The target is a DDE Tnp4 domain-containing protein from Rotaria. Its binding site is a largely hydrophobic surface of helices and loops, bordered by lysines and an arginine.

Target sequence: MDSRNTTHGSEEHHKLIVDSTSIAIPQPEDSQQRKAYFYSKSATNYAFKIQLACDFNHRIVHVSDCYLGSVHDLTILRESGLLEHVNDSVQIIADKAYIGKEYVITPKKKPHRGELTTEEKNFNYDINSTRAAIENINQRIKTFAILGTIYRGAIGDFDKITKISQVVCALCNLNLIKHPIRK

Starting minibinder, 94 residues: SNMSKKEQKKQFKKEVKVLKKLVKEYKNEEYMEVFKLSKEEAKKVLDKKFDEYADKGDNEKAFIYLIMAKYLVSDDEEFRKEFKEIFKKYVKSQ

Co-folded model of the target and the binder:
């Protein structure tokens, strides 16, 4: 690697944590829309979804387009464009409902009568910090009532909802610089 | 299925607090022009401004217009009236 490529030591490729967030909507009056927006985990049973990714620096690095609530998270991952913009060395960390075990990064185990290396301790800290970070990021996004309560705008305007989500996530990133996640 | 009135007031206070900080940073006399408009005209103007700043990647300015639209065009007349009074006084004091 020449000096123009800036990477942090042994971290030449990115590891990303991927998670979805849902935005509750009122029950649609149309029966086809009720099927399309159905999402049992939404407070109203209806939602649209936005998929997020964060890196090990606790930054939101991907915000998907808006999807119907009934679309599976794995489908969003395959179709959102995230995988087209990462190279083969990037690992995606998501919960087991998303992706098979090949995407699960686990902390290194302490040897029976030994100690973790400094590198193994740092690796474990980074994984745990990033998983906690995506949960904290989702909480921060939801403190903006436009996304954290029942969305009352036109539910068919996916472009508008996508823009709103991008704006809110960008503000969360700016706030993360000022008030970083510590753990 | 509806957020409680107590929770709505809590979210209102949080969003107004963020809005005040942004308006202080991005002072603009044009914010007062919106208060002269009907609810329907205000919605059109604020949605257009949101789109313009969001498309430019100016997310803090886009957020100002997003929150203004939310509360100035709210069907909840209590929140709409309260927002209008608070924000109008704050903008004038800047």
């Amino acid at each position: 690697m020449d000096s123009r490529n800036t990477t942090h030591g042994s971290e030449e490729h990115h590891k990303l944590i991927v998670d979805s967030t849902s935005i509750a909507i009122p029950q649609p009056e149309d029966s086809q829309q009720r099927k399309a927006y159905f999402y049992s985990k939404s407070a109203t049973n209806y939602a649209f979804k936005i998929q997020l990714a964060c890196d090990f620096n606790h930054r939101i690095v991907h915000v998907s387009d808006c999807y119907l609530g009934s679309v599976h998270d794995l489908t969003i991952l395959r179709e959102s464009g995230l995988l087209e913009h990462v190279n083969d060395s990037v690992q995606i960390i998501a919960d087991k409902a998303y992706i098979g075990k090949e995407y699960v990064i686990t902390p290194k185990k302490k040897p029976h009568r030994g100690e973790l290396t400094t590198e193994e301790k740092n690796f474990n800290y980074d994984i745990n910090s990033t998983r906690a970070a995506i949960e904290n990021i989702n909480q921060r996004i939801k403190t903006f009532a436009i996304l954290g309560t029942i969305y009352r705008g036109a539910i068919g305007d996916f472009d508008k909802i996508t823009k709103i989500s991008q704006v809110v996530c960008a503000l969360c990133n700016l706030n993360l610089i000022k008030h970083p996640i510590r753990k | 299925s509806n957020m409680s009135k107590k929770e709505q007031k809590k979210q209102f206070k949080k969003e107004v607090k963020v809005l005040k900080k942004l308006v202080k940073e991005y002072k603009n006399e044009e914010y007062m022009e919106v208060f002269k408009l009907s609810k329907e005209e205000a919605k059109k103007v604020l949605d257009k401004k949101f789109d313009e700043y969001a498309d430019k990647g100016d997310n803090e300015k886009a957020f100002i217009y997003l929150i203004m639209a939310k509360y100035l065009v709210s069907d909840d007349e209590e929140f709409r009236k309260e927002f209008k009074e608070i924000f109008k006084k704050y903008v004038k004091s800047q």

At the outset, binder helices 3 and 4 cover target I164, V167 and L171, acidic residues on helix 3 pair with target K160 and K163, and helix 1 lies against target A145. All structures and binding changes described here are computational predictions, not experimental observations.

## Round 1: L66→F

Binder L66, in helix 4, rests on target I164. With L66→F, predicted affinity falls far below that of the starting design. The variant has no reliable pose, but the larger, rigid ring may not fit the interface as it stands.

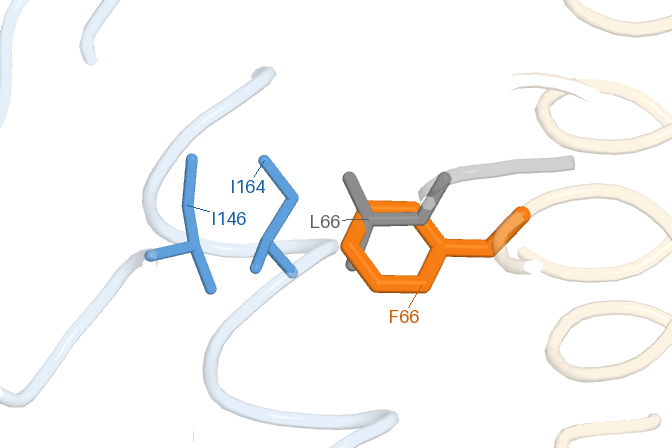
L66→F beside target I146 and I164, with the old side chain gray, the new one orange and target residues blue. Dashes in these pictures mark polar contacts in a single prediction; the description keeps to bonds found in a majority of the models.

## Round 2: D47→E

Binder D47, in helix 3, forms a salt bridge with target K160. Introduce D47→E and predicted binding declines. Glutamate keeps the charge but only grazes K160, suggesting that the pairing depends on side-chain length.

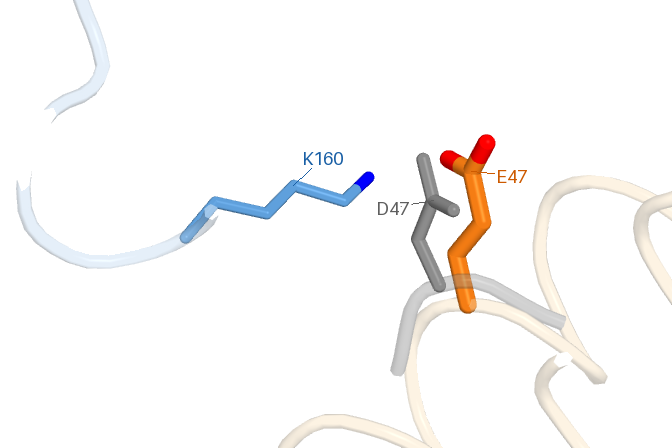
D47→E with target K160.

## Round 3: N59→I

Binder N59, in helix 4, lies against target V167 and A170. The sequence containing N59→I is predicted to bind more loosely than the running best. Its placement is uncertain; although these neighbours are nonpolar, a β-branched side chain may be the wrong shape for them.

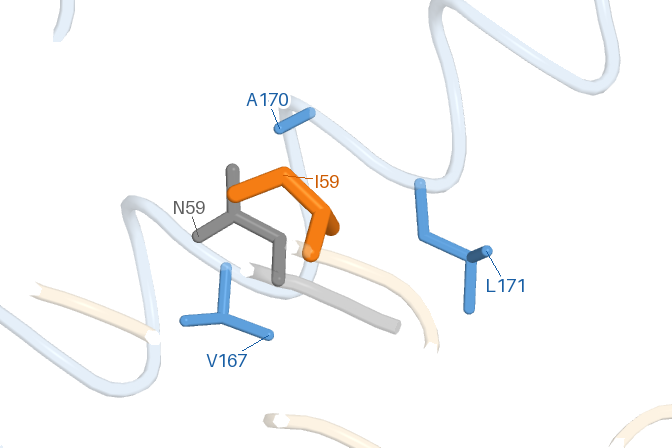
N59→I near target V167, A170 and L171.

## Round 4: F50→R

Binder F50, in helix 3, nestles among target K160, K163, I164 and V167. The F50→R variant is expected to bind far less tightly than the running best. No dependable pose emerges. Arginine probably sacrifices hydrophobic packing while bringing positive charge close to the lysines.

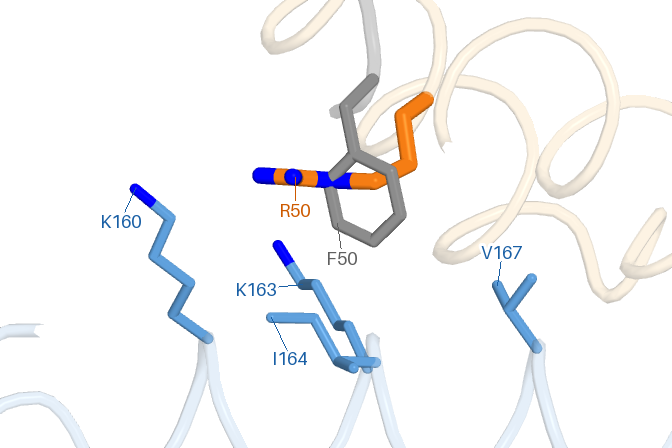
F50→R among target K160, K163, I164 and V167.

## Round 5: N59→K

Lysine now replaces binder N59, the neighbour of target V167 and A170. Modelled binding after N59→K is sharply reduced. The variant cannot be placed with confidence, though a long, charged side chain is plausibly costly to bury against this nonpolar patch.

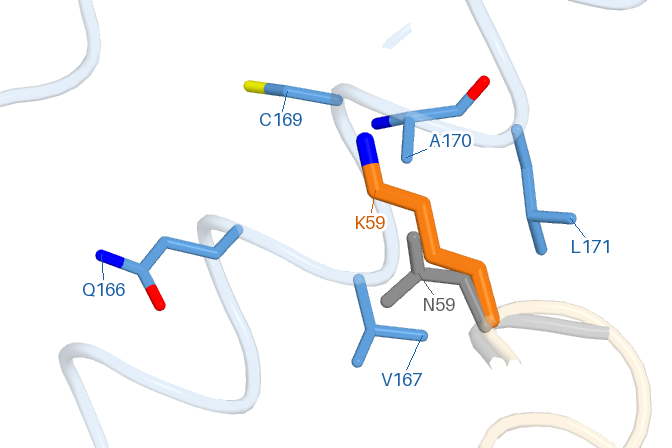
N59→K, overlaid on the earlier pose, near target V167, A170 and L171.

## Round 6: Q11→V

Binder Q11, in helix 1, contacts target A145. Applied here, Q11→V yields a tighter predicted binder, which becomes the running best. Valine still touches A145, while binder E15 loses its packing and backbone hydrogen bond with that residue. These contacts do not explain the gain.

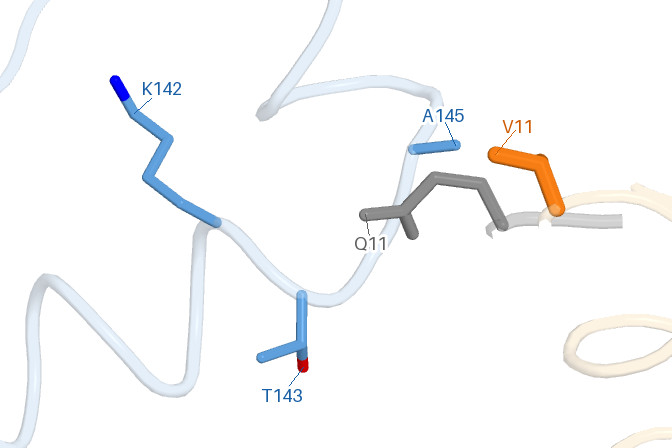
Q11→V beside target K142, T143 and A145.

## Round 7: L66→F

With V11 in place, binder L66 still rests on target I164. Predicted affinity with L66→F is greatly diminished versus the running best. Again there is no trustworthy pose, so the change at position 11 apparently does nothing to accommodate the ring.

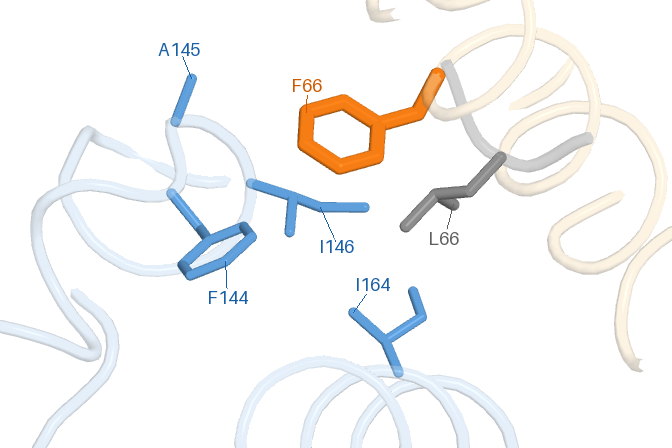
L66→F with target F144, A145, I146 and I164.

## Round 8: V11→E

Binder V11 sits against target A145. Introduce V11→E and there is little shift in computed binding, so V11 stays. Glutamate also packs against A145, which suggests that valine's advantage over glutamine is not simply a matter of hydrophobicity.

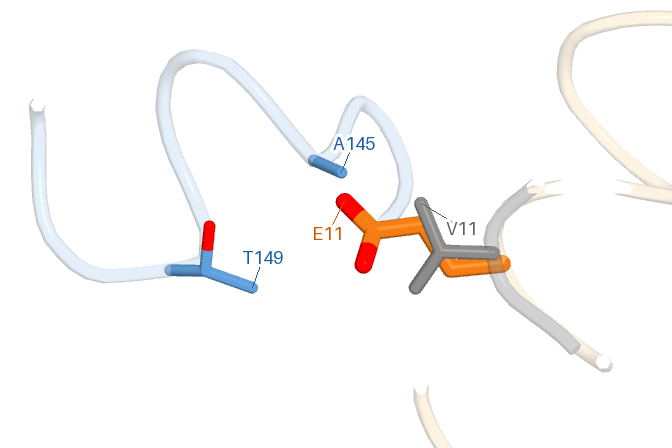
V11→E near target A145 and T149.

## Round 9: A54→D

Binder A54, in helix 3, packs against target K163. The sequence containing A54→D is predicted to bind much more loosely. Its pose is unresolved. Aspartate could in principle pair with the lysine, but a spot that suits a methyl group may offer too little room or water for a carboxylate.

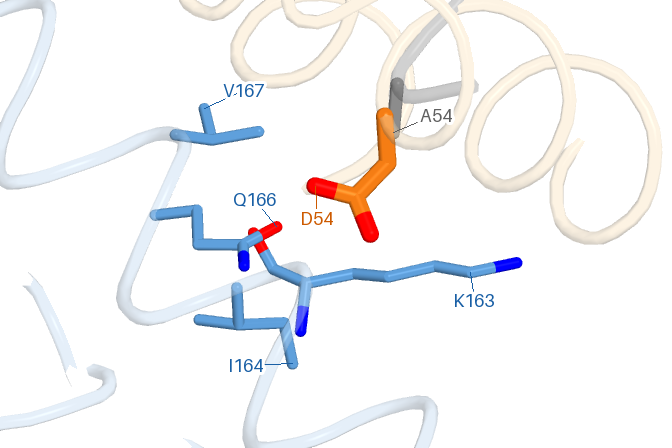
A54→D, overlaid on the earlier pose, with target K163, I164, Q166 and V167.

## Round 10: K14→R

Binder K14, in helix 1, hydrogen-bonds to the backbone of target T143. The K14→R variant is expected to bind less tightly than the running best. Arginine keeps that bond and adds packing on T143, and binder E15 regains its hydrogen bond to the target A145 backbone. The added contacts leave the decline unexplained.

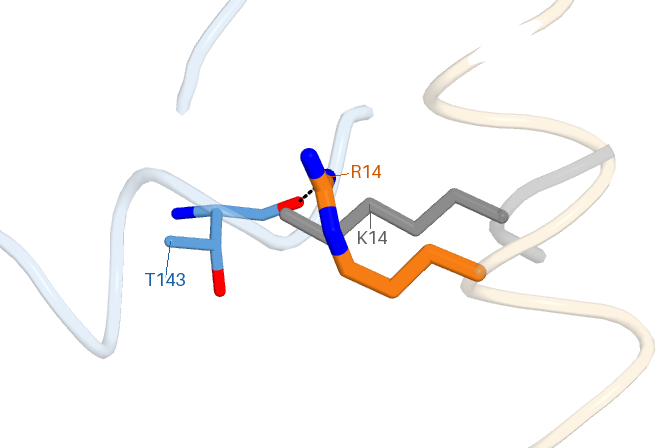
K14→R with target T143.

## Round 11: K70→L

Binder K70, in helix 4, only brushes target A145. Modelled binding after K70→L is improved, and L70 joins V11 in the running best. Leucine packs against target I146, so the gain likely comes from trading a little-used charge for a hydrophobic contact. Elsewhere, binder E15 recovers its hydrogen bond to the target A145 backbone, and binder K21 approaches the like-charged target K178.

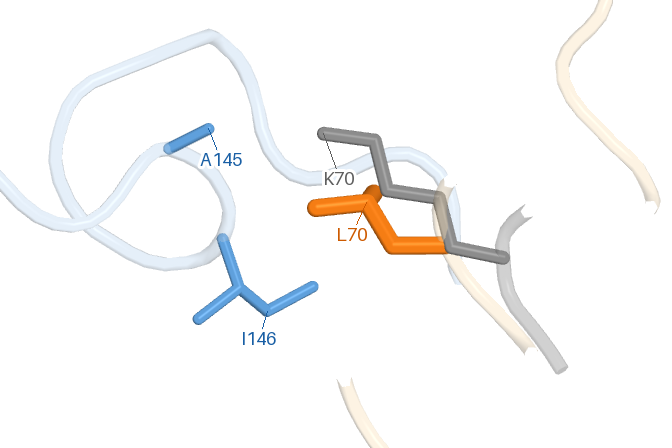
K70→L beside target A145 and I146.

## Round 12: L66→F

Binder L66, one helical turn from the new L70, now touches target I146 and I164. In this setting, L66→F yields a tighter predicted binder and is carried forward.

The ring contacts target I146, K160 and I164, and the pose shifts. Binder E15 trades its hydrogen bond to target A145 for a salt bridge with target R152, and binder N59 and E60 reach target L171. Binder M3 and V11 leave target T149 and A145, respectively. Only K70→L distinguishes this variant from that of round 7, so L70 probably permits an arrangement that accommodates phenylalanine.

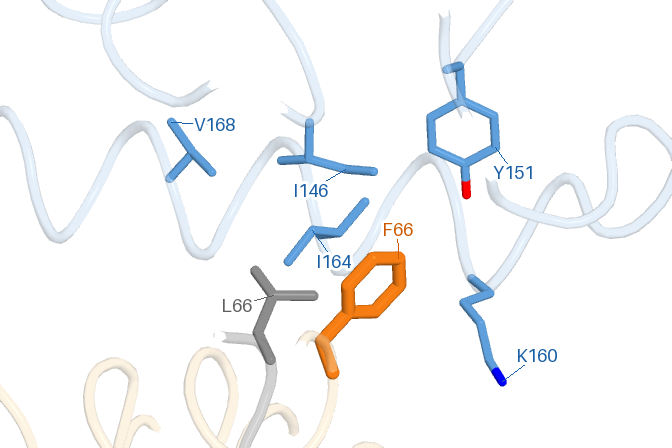
L66→F among target I146, Y151, K160, I164 and V168.

## Round 13: E15→V

Binder E15, in helix 1, lies against target A145 and pairs with target R152. With E15→V, predicted affinity drops far below that of the running best. The binder adopts a different pose in which valine makes no lasting target contact, suggesting that glutamate helps anchor helix 1.

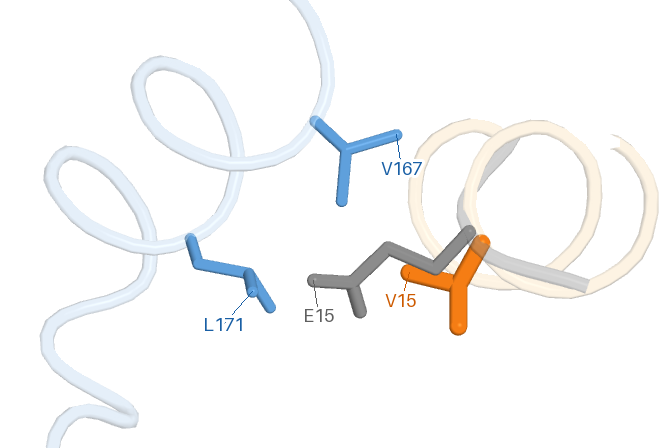
E15→V, with the old binder overlaid on the new pose and target V167 and L171 shown.

## Round 14: A54→E

Binder A54 now lightly touches target K163 and V167. Introduce A54→E and the result is a steep decline in computed binding. The binder sits differently, with glutamate just skimming target A145. As with aspartate, a larger, charged group seems incompatible with the close approach of helix 3.

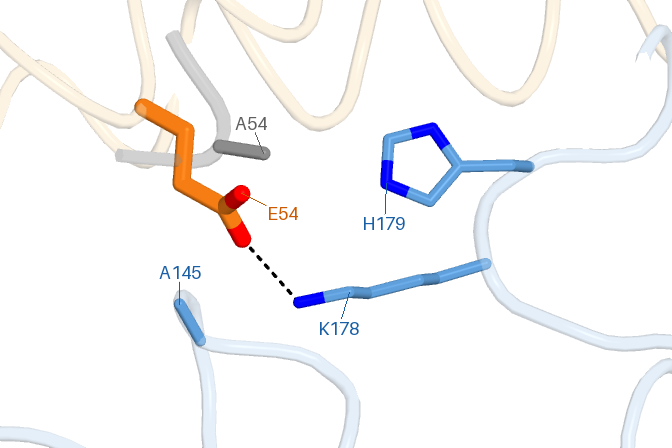
A54→E, with the old binder overlaid on the new pose and target A145, K178 and H179 shown.

## Round 15: F66→V

Binder F66 contacts target I146, K160 and I164. The sequence containing F66→V is predicted to bind about as tightly, and the running best keeps F66. Valine retains I146 and I164, while binder F50 gains target V167, perhaps offsetting the lost K160 contact. The ring thus appears dispensable, though the contacts do not show why valine matches it when leucine falls short.

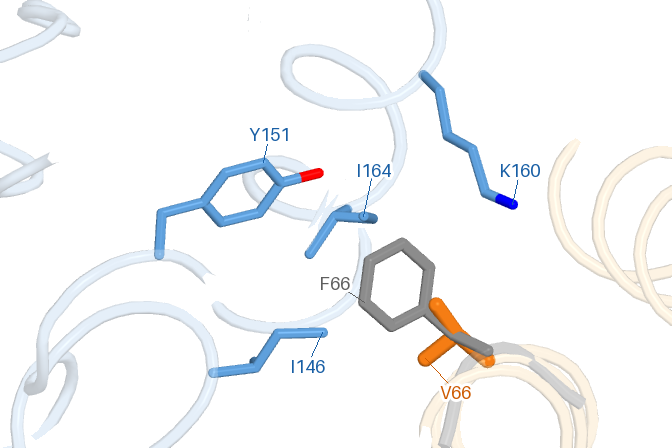
F66→V with target I146, Y151, K160 and I164.

## Round 16: Y71→I

Binder Y71, in helix 4, hydrogen-bonds to target R152. The Y71→I variant is expected to bind far less tightly than the running best. No reliable pose is found, but isoleucine lacks tyrosine's reach and hydroxyl group, making loss of that bond a likely cause.

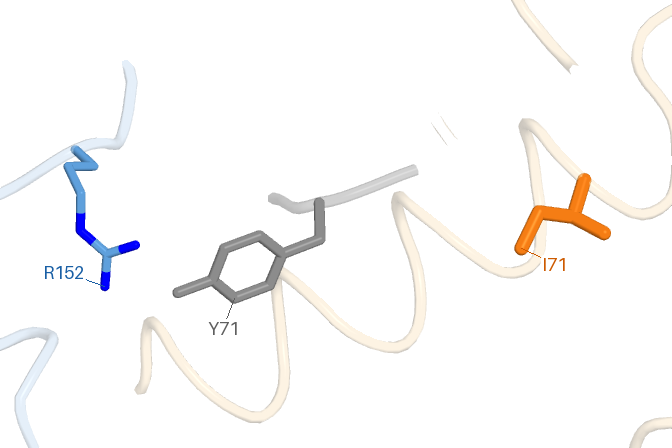
Y71→I, overlaid on the earlier pose, with target R152.

## The final design and what the target wants

The overall best carries Q11→V, L66→F and K70→L. It is predicted to bind far better than the starting design, and its interface is modelled with confidence.

Final sequence: SNMSKKEQKKVFKKEVKVLKKLVKEYKNEEYMEVFKLSKEEAKKVLDKKFDEYADKGDNEKAFIYFIMALYLVSDDEEFRKEFKEIFKKYVKSQ

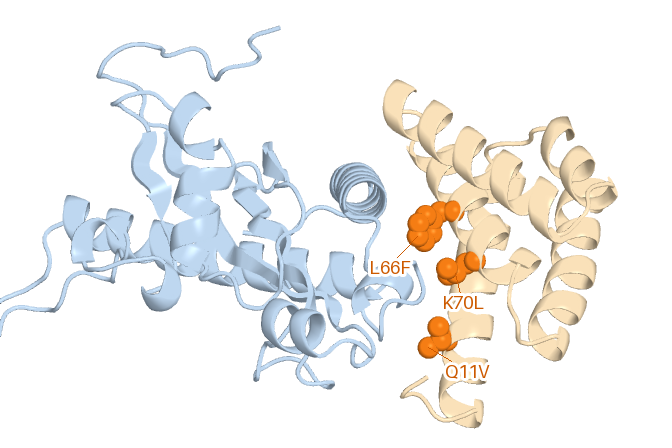
The final complex, with the target pale blue, the binder pale orange and the side chains changed from the start as orange spheres.

The predictions favor a hydrophobic centre on binder helices 3 and 4. F50 lies on target I164 and the neighbouring lysines, while the untested A62 and F63 cover target F144, V167, V168 and L171. Leucine is preferred to lysine at binder position 70, where it first meets target I146 and finally rests on R152. With L70 present, position 66 takes phenylalanine or valine; with K70, phenylalanine is strongly disfavored.

Around this centre, the predictions favor polar partners of suitable length for the target's basic residues: aspartate at binder position 47 for K160, and glutamate at 15 and tyrosine at 71 for R152. Binder D51 and D55, also untested, pair with target K163. Binder position 11, which ends up against target T149, accepts valine or glutamate in the background where they are compared.

The binder substitutions to avoid, by these predictions, are arginine at 50, acidic residues in place of the small A54, isoleucine or lysine in place of N59, and aliphatic replacements that remove the partners of target R152. Even the charge-preserving D47→E and K14→R weaken predicted binding, so matching charge alone appears insufficient at this site.